The target is a WYL domain containing protein.

Target sequence: MIDTNIDDLLKTGIVEFEFEKADGSVKTVKGTRDLSCIAEEFHPKPRPVKLDEDGNEIKYEKTEKQKATCGYFDVDAQGWRSFKRANLIKVVSYD

Starting minibinder sequence: HNFFFKFLSKEERRILREEMITYLRKVMEGEAEEEPYIMDMIVEFILEDDPEANAELANLYFLLQ

Folding the sequences together gives this model.
């Protein structure tokens, strides 16, 4: 029974979890969003400030599809991956 | 939206991936706008069943996050 938000778990360390891919197959991964576990070259970077024609700062807003997608750094592959939060099957373990 | 990537040939997917990578690099450099439709298309493409081919694209996408 999962009682804890997967996003919160990923921020605190390495999580082993299982999800259903769009093709119906099941994948088990070890992932994290804890920057202390991720090499700096993979850390998110600040975006350049963009100004509209009037000189006002343009702010970025994520779409609903972007919000529904959970990003994780796959520790075995050493790269970013993603899955749909709604397709999470279970958390196998966490630190 | 359904983007129907599964009906594209392997070569068509390769070309589209390169175009998405180019777009994201321009967004990072401030040379292109982050467009909601394009970002949705990229998110859906990354979710495809080919993580090795999508590795660079996914890394660029998450560098923007």
């Amino acid at each position: 029974m999962i009682d804890t938000n997967i996003d919160d778990l990923l921020k605190t360390g390495i999580v082993e979890f299982e999800f259903e891919k769009a093709d119906g197959s099941v994948k088990t991964v070890k992932g994290t969003r804890d920057l202390s576990c991720i090499a700096e070259e993979f850390h998110p970077k600040p975006r350049p400030v963009k100004l509209d024609e009037d000189g006002n700062e343009i702010k970025y807003e994520k779409t609903e599809k972007q919000k529904a997608t959970c990003g994780y750094f796959d520790v075995d592959a050493q790269g970013w991956r993603s899955f749909k939060r709604a397709n999470l099957i279970k958390v196998v373990s966490y630190d | 939206h359904n983007f129907f990537f599964k009906f594209l040939s392997k070569e068509e997917r390769r070309i589209l991936r390169e175009e998405m990578i180019t777009y994201l690099r321009k967004v990072m450099e401030g040379e292109a706008e982050e467009e909601p439709y394009i970002m949705d298309m990229i998110v859906e493409f990354i979710l495809e069943d080919d993580p090795e081919a999508n590795a660079e694209l996914a890394n660029l996408y998450f560098l923007l996050q």

Nothing here is measured in a lab: the structures and all effects on binding are computed predictions.

What happens when F62T puts a small polar residue in the binder's third helix? The variant underperforms the starting sequence in silico. Binder F62 lies against target G71, W80, R81 and S82, whereas threonine reaches only W80. Binder N59 and L63 also lose contact with target F42, so the ring may help seat this whole stretch of helix.

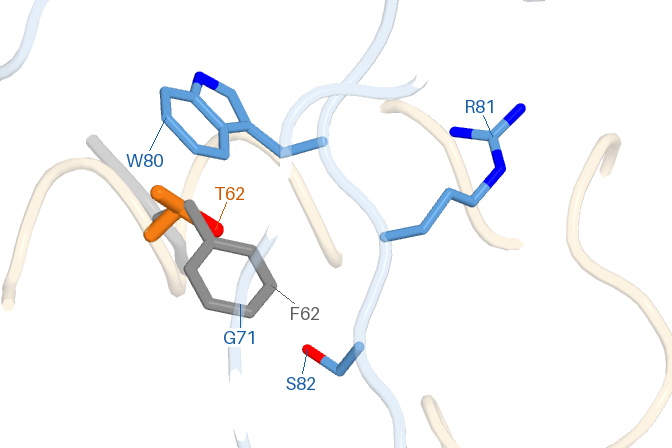
F62T, with the old side chain in gray, the new one in orange, and target G71, W80, R81 and S82 in blue. Each close-up shows one of several predicted models, with close polar atoms joined by dashes; some don't hold up in repeat predictions, and the text doesn't count them.

How does Q65L, at the binder's C-terminus, fare? It underperforms in silico. The glutamine hydrogen-bonds to target K62, while leucine has no polar group to offer and only grazes target P44 and R47. That seems a poor exchange for the bond.

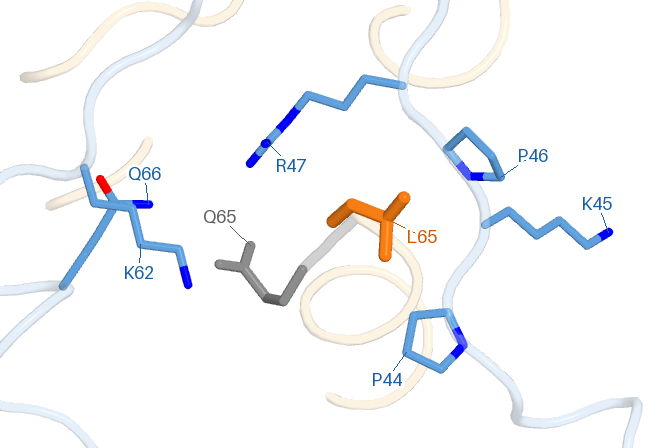
Q65L, shown with target P44, R47, K62 and Q66.

What does Y61V do in the third helix? In silico, the variant underperforms the parent sequence. Binder Y61 hydrogen-bonds to target Q66, and the short valine finds no lasting partner. Binder D40 picks up a bond to Q66, but apparently this does not compensate.

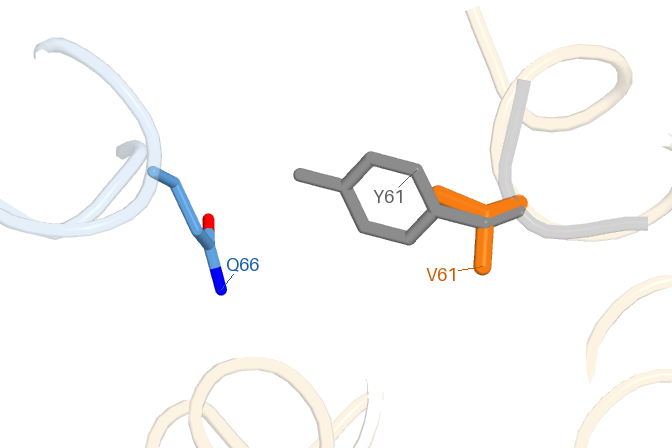
Y61V beside target Q66.

What about a larger hydrophobic side chain, with L64F? This change underperforms in silico. Binder L64 makes a backbone hydrogen bond to target R47, while phenylalanine rests against that arginine instead. The bond from binder Y61 to target Q66 also disappears, so the new packing may cost more than it returns.

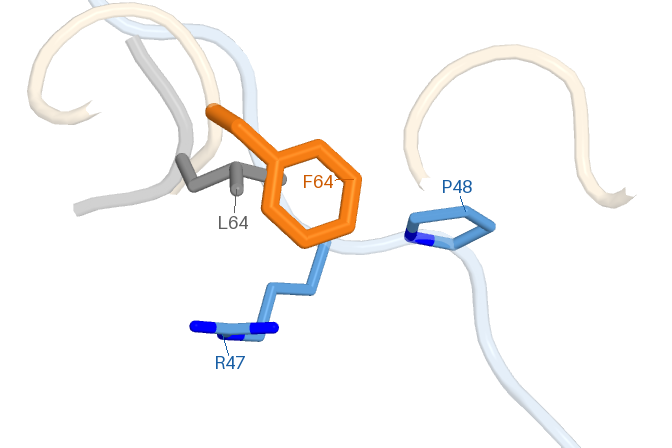
L64F with target R47 and P48.

How does the second helix respond to the charge reversal E44R? The result underperforms in silico. Binder E44 forms a salt bridge with target K65. Arginine still lies against that lysine, but it brings two positive charges together, probably turning attraction into repulsion.

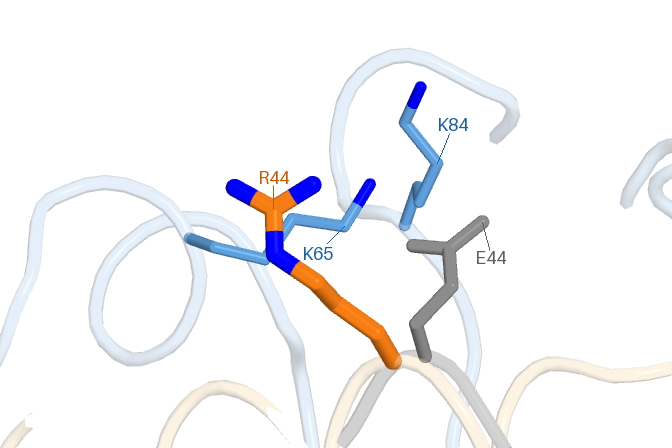
E44R with target K65 and K84.

Does one extra carbon in the first helix, V27I, make a difference? It outperforms the parent sequence in silico and is carried forward. Valine has no consistent contact with the target, but isoleucine reaches target R47, and binder M28 and L63 gain packing against target K45. Arginine and lysine have hydrocarbon stems beneath their charged tips, and covering these plausibly accounts for the gain.

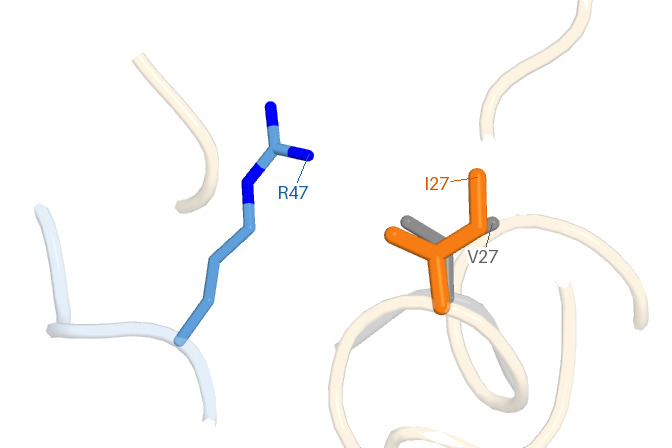
V27I beside target R47.

What follows from N59T in the third helix? The variant underperforms the new parent sequence by a wide margin in silico. Binder N59 touches target F42 and hydrogen-bonds to the backbone of target W80. Threonine is branched close to the backbone and may be unable to reach that bond, but the variant cannot be placed reliably on the target, so its contacts are unknown.

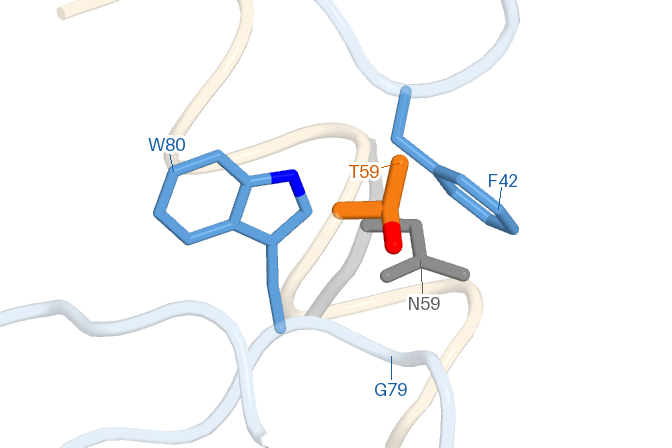
N59T with target F42, G79 and W80.

What if E44Q removes a charge while keeping the side chain's shape? In silico, it underperforms heavily. The salt bridge to target K65 becomes an ordinary hydrogen bond, and binder I27, G30 and Y61 lose their respective contacts with target R47, K50 and Q66. Together with E44R, this suggests that the negative charge itself matters here.

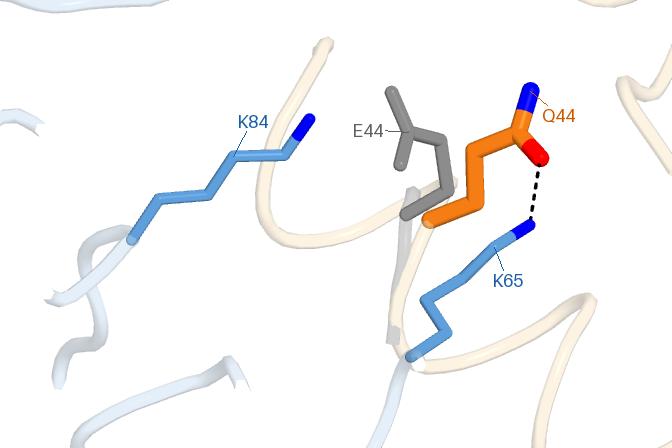
E44Q with target K65 and K84.

How do L47I and Q65L fare together? The pair greatly underperforms in silico. In the parent sequence, binder L47 nestles against target S82, F83 and K84, and binder Q65 bonds to target K62. The variant yields no trustworthy arrangement of the complex. Q65L alone does less damage in the starting sequence, which hints that isoleucine's branching fits poorly, but L47I is not tested on its own.

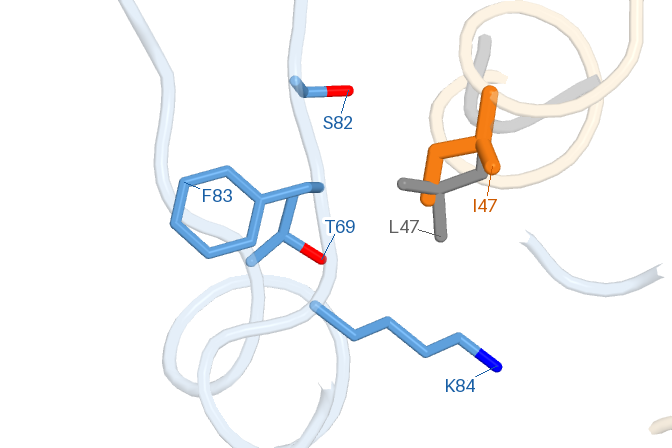
L47I with target T69, S82, F83 and K84.

What comes of giving a loop glycine a side chain, with G30M? This variant underperforms in silico. Methionine gains contact with target P48, but the backbone hydrogen bond from binder G30 to target K50 goes, as does the contact between binder I27 and target R47. Glycine may allow a loop shape that methionine disfavors.

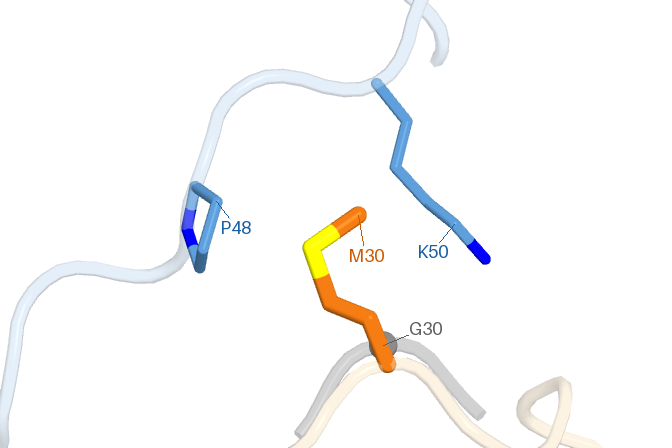
G30M with target P48 and K50.

What happens when I46L and L63K arrive together? They outperform the parent sequence in silico, and both are kept. Binder residue 46 only brushes target S82, before and after. Binder K63 retains leucine's contact with target F42 and its backbone bond to target K45, and adds a hydrogen bond to the backbone of target E41. Binder E33 and A58 also settle against target Y60 and W80, respectively. Lysine's nonpolar stem and bonding tip are a tempting explanation, though neither change is isolated.

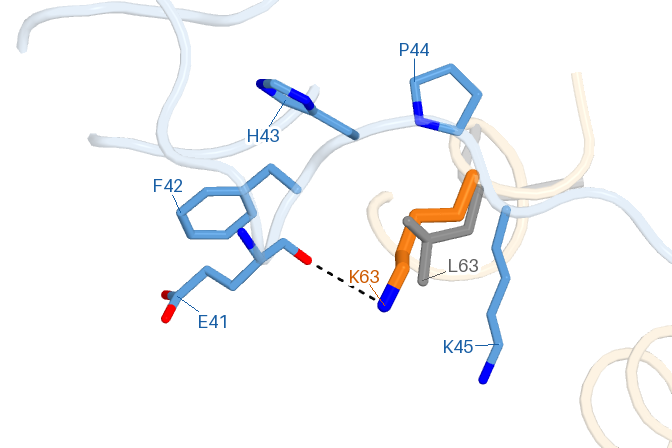
L63K with target E41, F42 and K45.

How does a bulky ring do at that position, in K63W? The variant underperforms sharply in silico. Tryptophan keeps the backbone bond to target K45 and lies against target P44 and K45, but it gives up both E41 and F42. Those two target residues seem more valuable than the surface the ring covers.

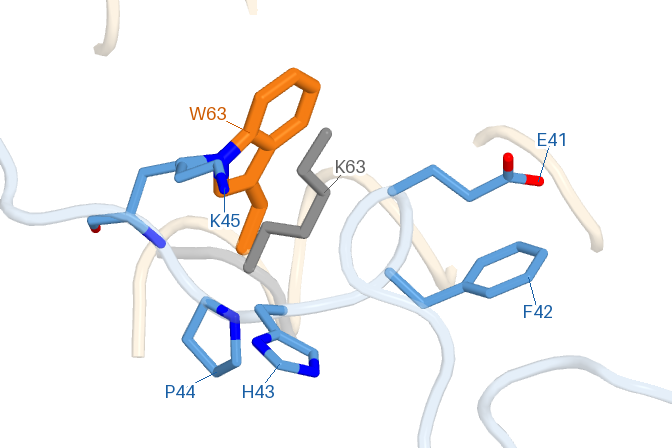
K63W with target residues E41 through K45.

What about tryptophan in the loop before the third helix, with P51W? It roughly matches the parent sequence in silico and is not adopted. Like proline, it leans on target R81, and it also reaches target A77. The added contact brings no evident benefit.

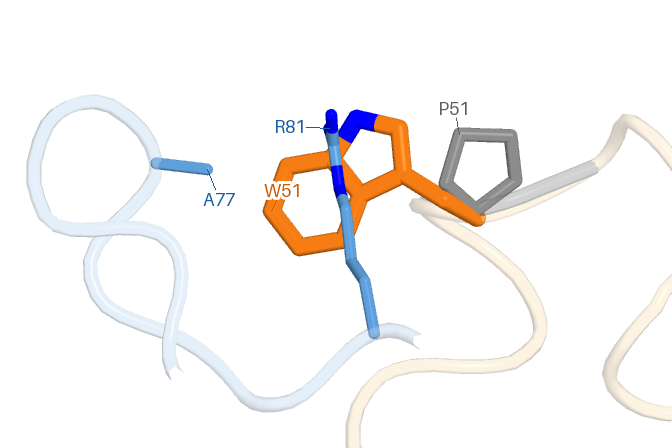
P51W with target A77 and R81.

What does L46R do in the second helix? In silico, it underperforms by a large margin. Arginine turns a glancing contact with target S82 into a hydrogen bond, but binder E33, V43 and D49 lose their packing against target Y60, Q66 and K21, respectively. Accommodating a long, charged side chain may shift the binder enough to outweigh the new bond.

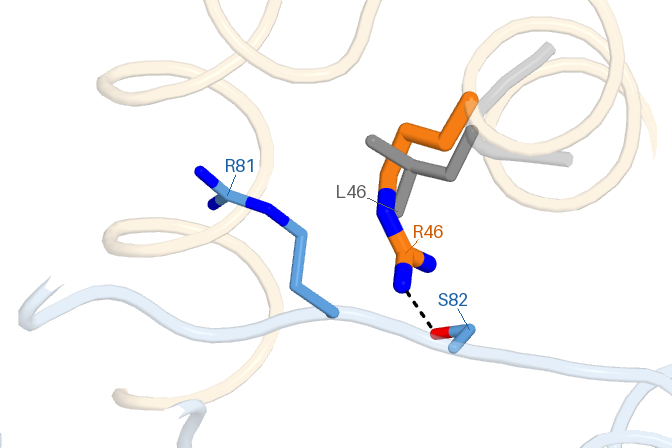
L46R with target R81 and S82.

How does a polar loop residue fare, with P51Q? The variant is about level with the parent sequence in silico, so proline stays. Glutamine keeps the contact with target R81 and adds a hydrogen bond to target K27, while binder D49 loses its salt bridge to target K21. Gain and loss may cancel, and the position appears tolerant of quite different side chains.

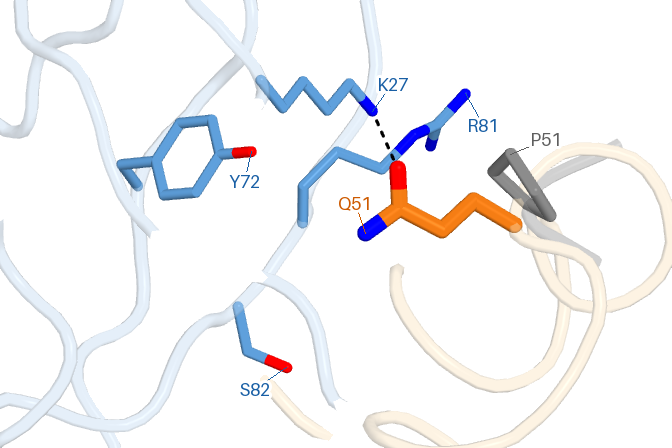
P51Q with target K27, Y72, R81 and S82.

What is the effect of K63Y? It strongly underperforms in silico. Tyrosine sits against target H43 and P44, losing the contact with target F42 and the bonds to the backbones of target E41 and K45. Both aromatic replacements abandon E41 and F42, which suggests that this site suits a slimmer, more flexible side chain.

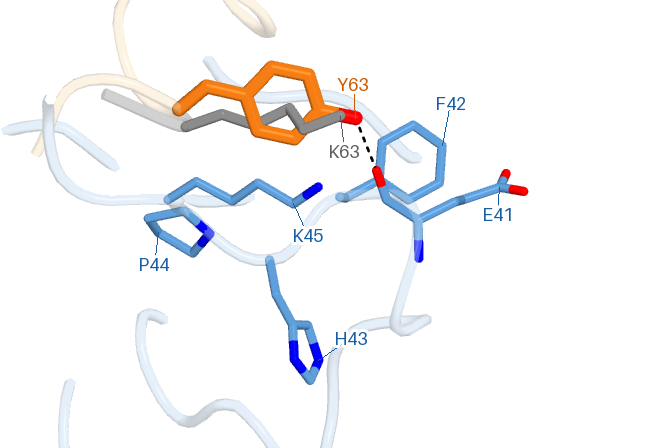
K63Y with target residues E41 through K45.

What does adding a hydroxyl through F62Y do? The variant outperforms in silico and becomes the parent sequence. The ring stays against target G71 and W80, and the residue now hydrogen-bonds to target S82, although packing on target R81 drops away. Binder P36 and M39 replace binder E33 against target Y60, and binder L47 reaches target T69. Tyrosine probably suits this patch because it offers both a flat face and a partner for the serine.

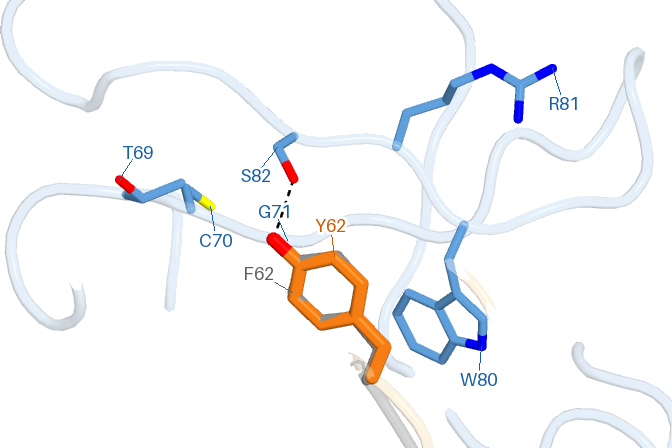
F62Y with target G71, W80, R81 and S82.

And what does removing the hydroxyl next door, with Y61F, do? This change underperforms markedly in silico. Phenylalanine cannot make the hydrogen bond to target Q66 and scarcely meets that residue, and binder P36 and M39 come away from target Y60. Since valine also loses this bond and fares worse than tyrosine, the hydroxyl looks like the important feature.

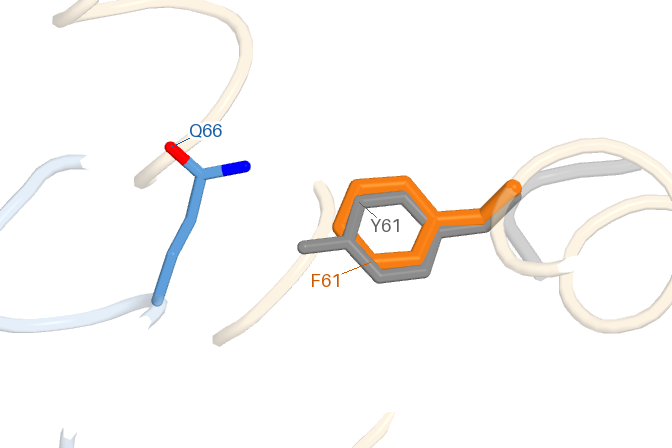
Y61F beside target Q66.

What happens when Y62L swaps a ring for a branched chain? The variant substantially underperforms in silico. Leucine still touches target G71 and W80, but the bond to target S82 is gone, along with the contacts of binder M39 with target Y60 and binder L47 with target T69. Taken with the threonine and phenylalanine results, this points to a preference for an aromatic ring, ideally one with a hydroxyl.

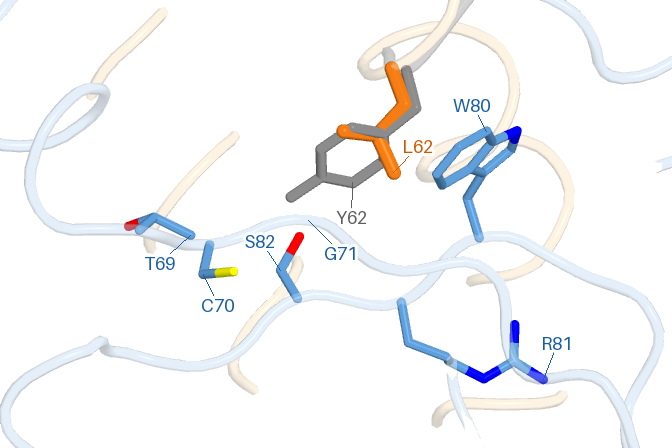
Y62L with target T69, G71, W80 and S82.

The best design overall carries V27I, I46L, F62Y and L63K. It far outperforms the starting sequence in silico, and its interface is predicted with confidence.

Final sequence: HNFFFKFLSKEERRILREEMITYLRKIMEGEAEEEPYIMDMIVEFLLEDDPEANAELANLYYKLQ

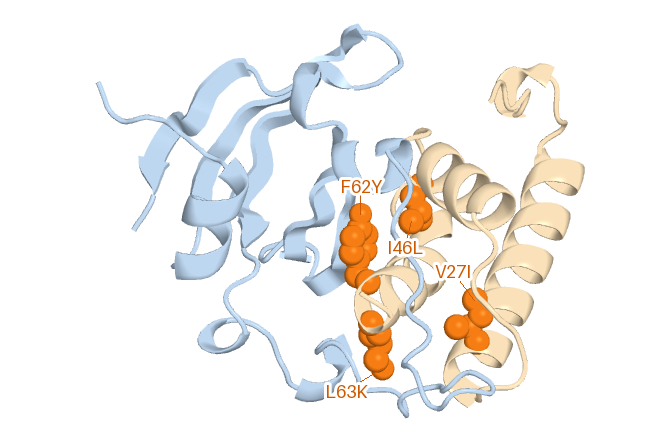
The final complex, with the target in pale blue, the binder in pale orange, and the side chains that differ from the start as orange spheres.

The predictions favor a binder whose third helix combines packing with well-placed hydrogen bonds. That means tyrosine at binder position 62 to cover target G71 and W80 and bond to S82, and tyrosine at 61 to reach target Q66. At binder position 63, lysine bonding to the backbone of target E41 is favored, at least alongside leucine at 46. Asparagine is preferred to threonine at 59, although it has no steady contact in the final complex to explain why.

In the second helix, the predictions favor a negative charge at binder position 44, facing target K65, and probably leucine at 47, against target T69 and S82 through K84. Binder E33, E34 and D49 add salt bridges to target K50, R47 and K21, respectively, though no variant tests them directly. Binder position 51 is comparatively free.

The changes to avoid, by these predictions, are large rings at binder positions 63 and 64, arginine at 46, a neutral or positive residue at 44, and loss of the ring at 62. So are hydrophobic replacements that sacrifice a hydrogen bond, as at binder positions 30, 61 and 65. On this target, a new contact seldom seems to pay when it displaces those already there.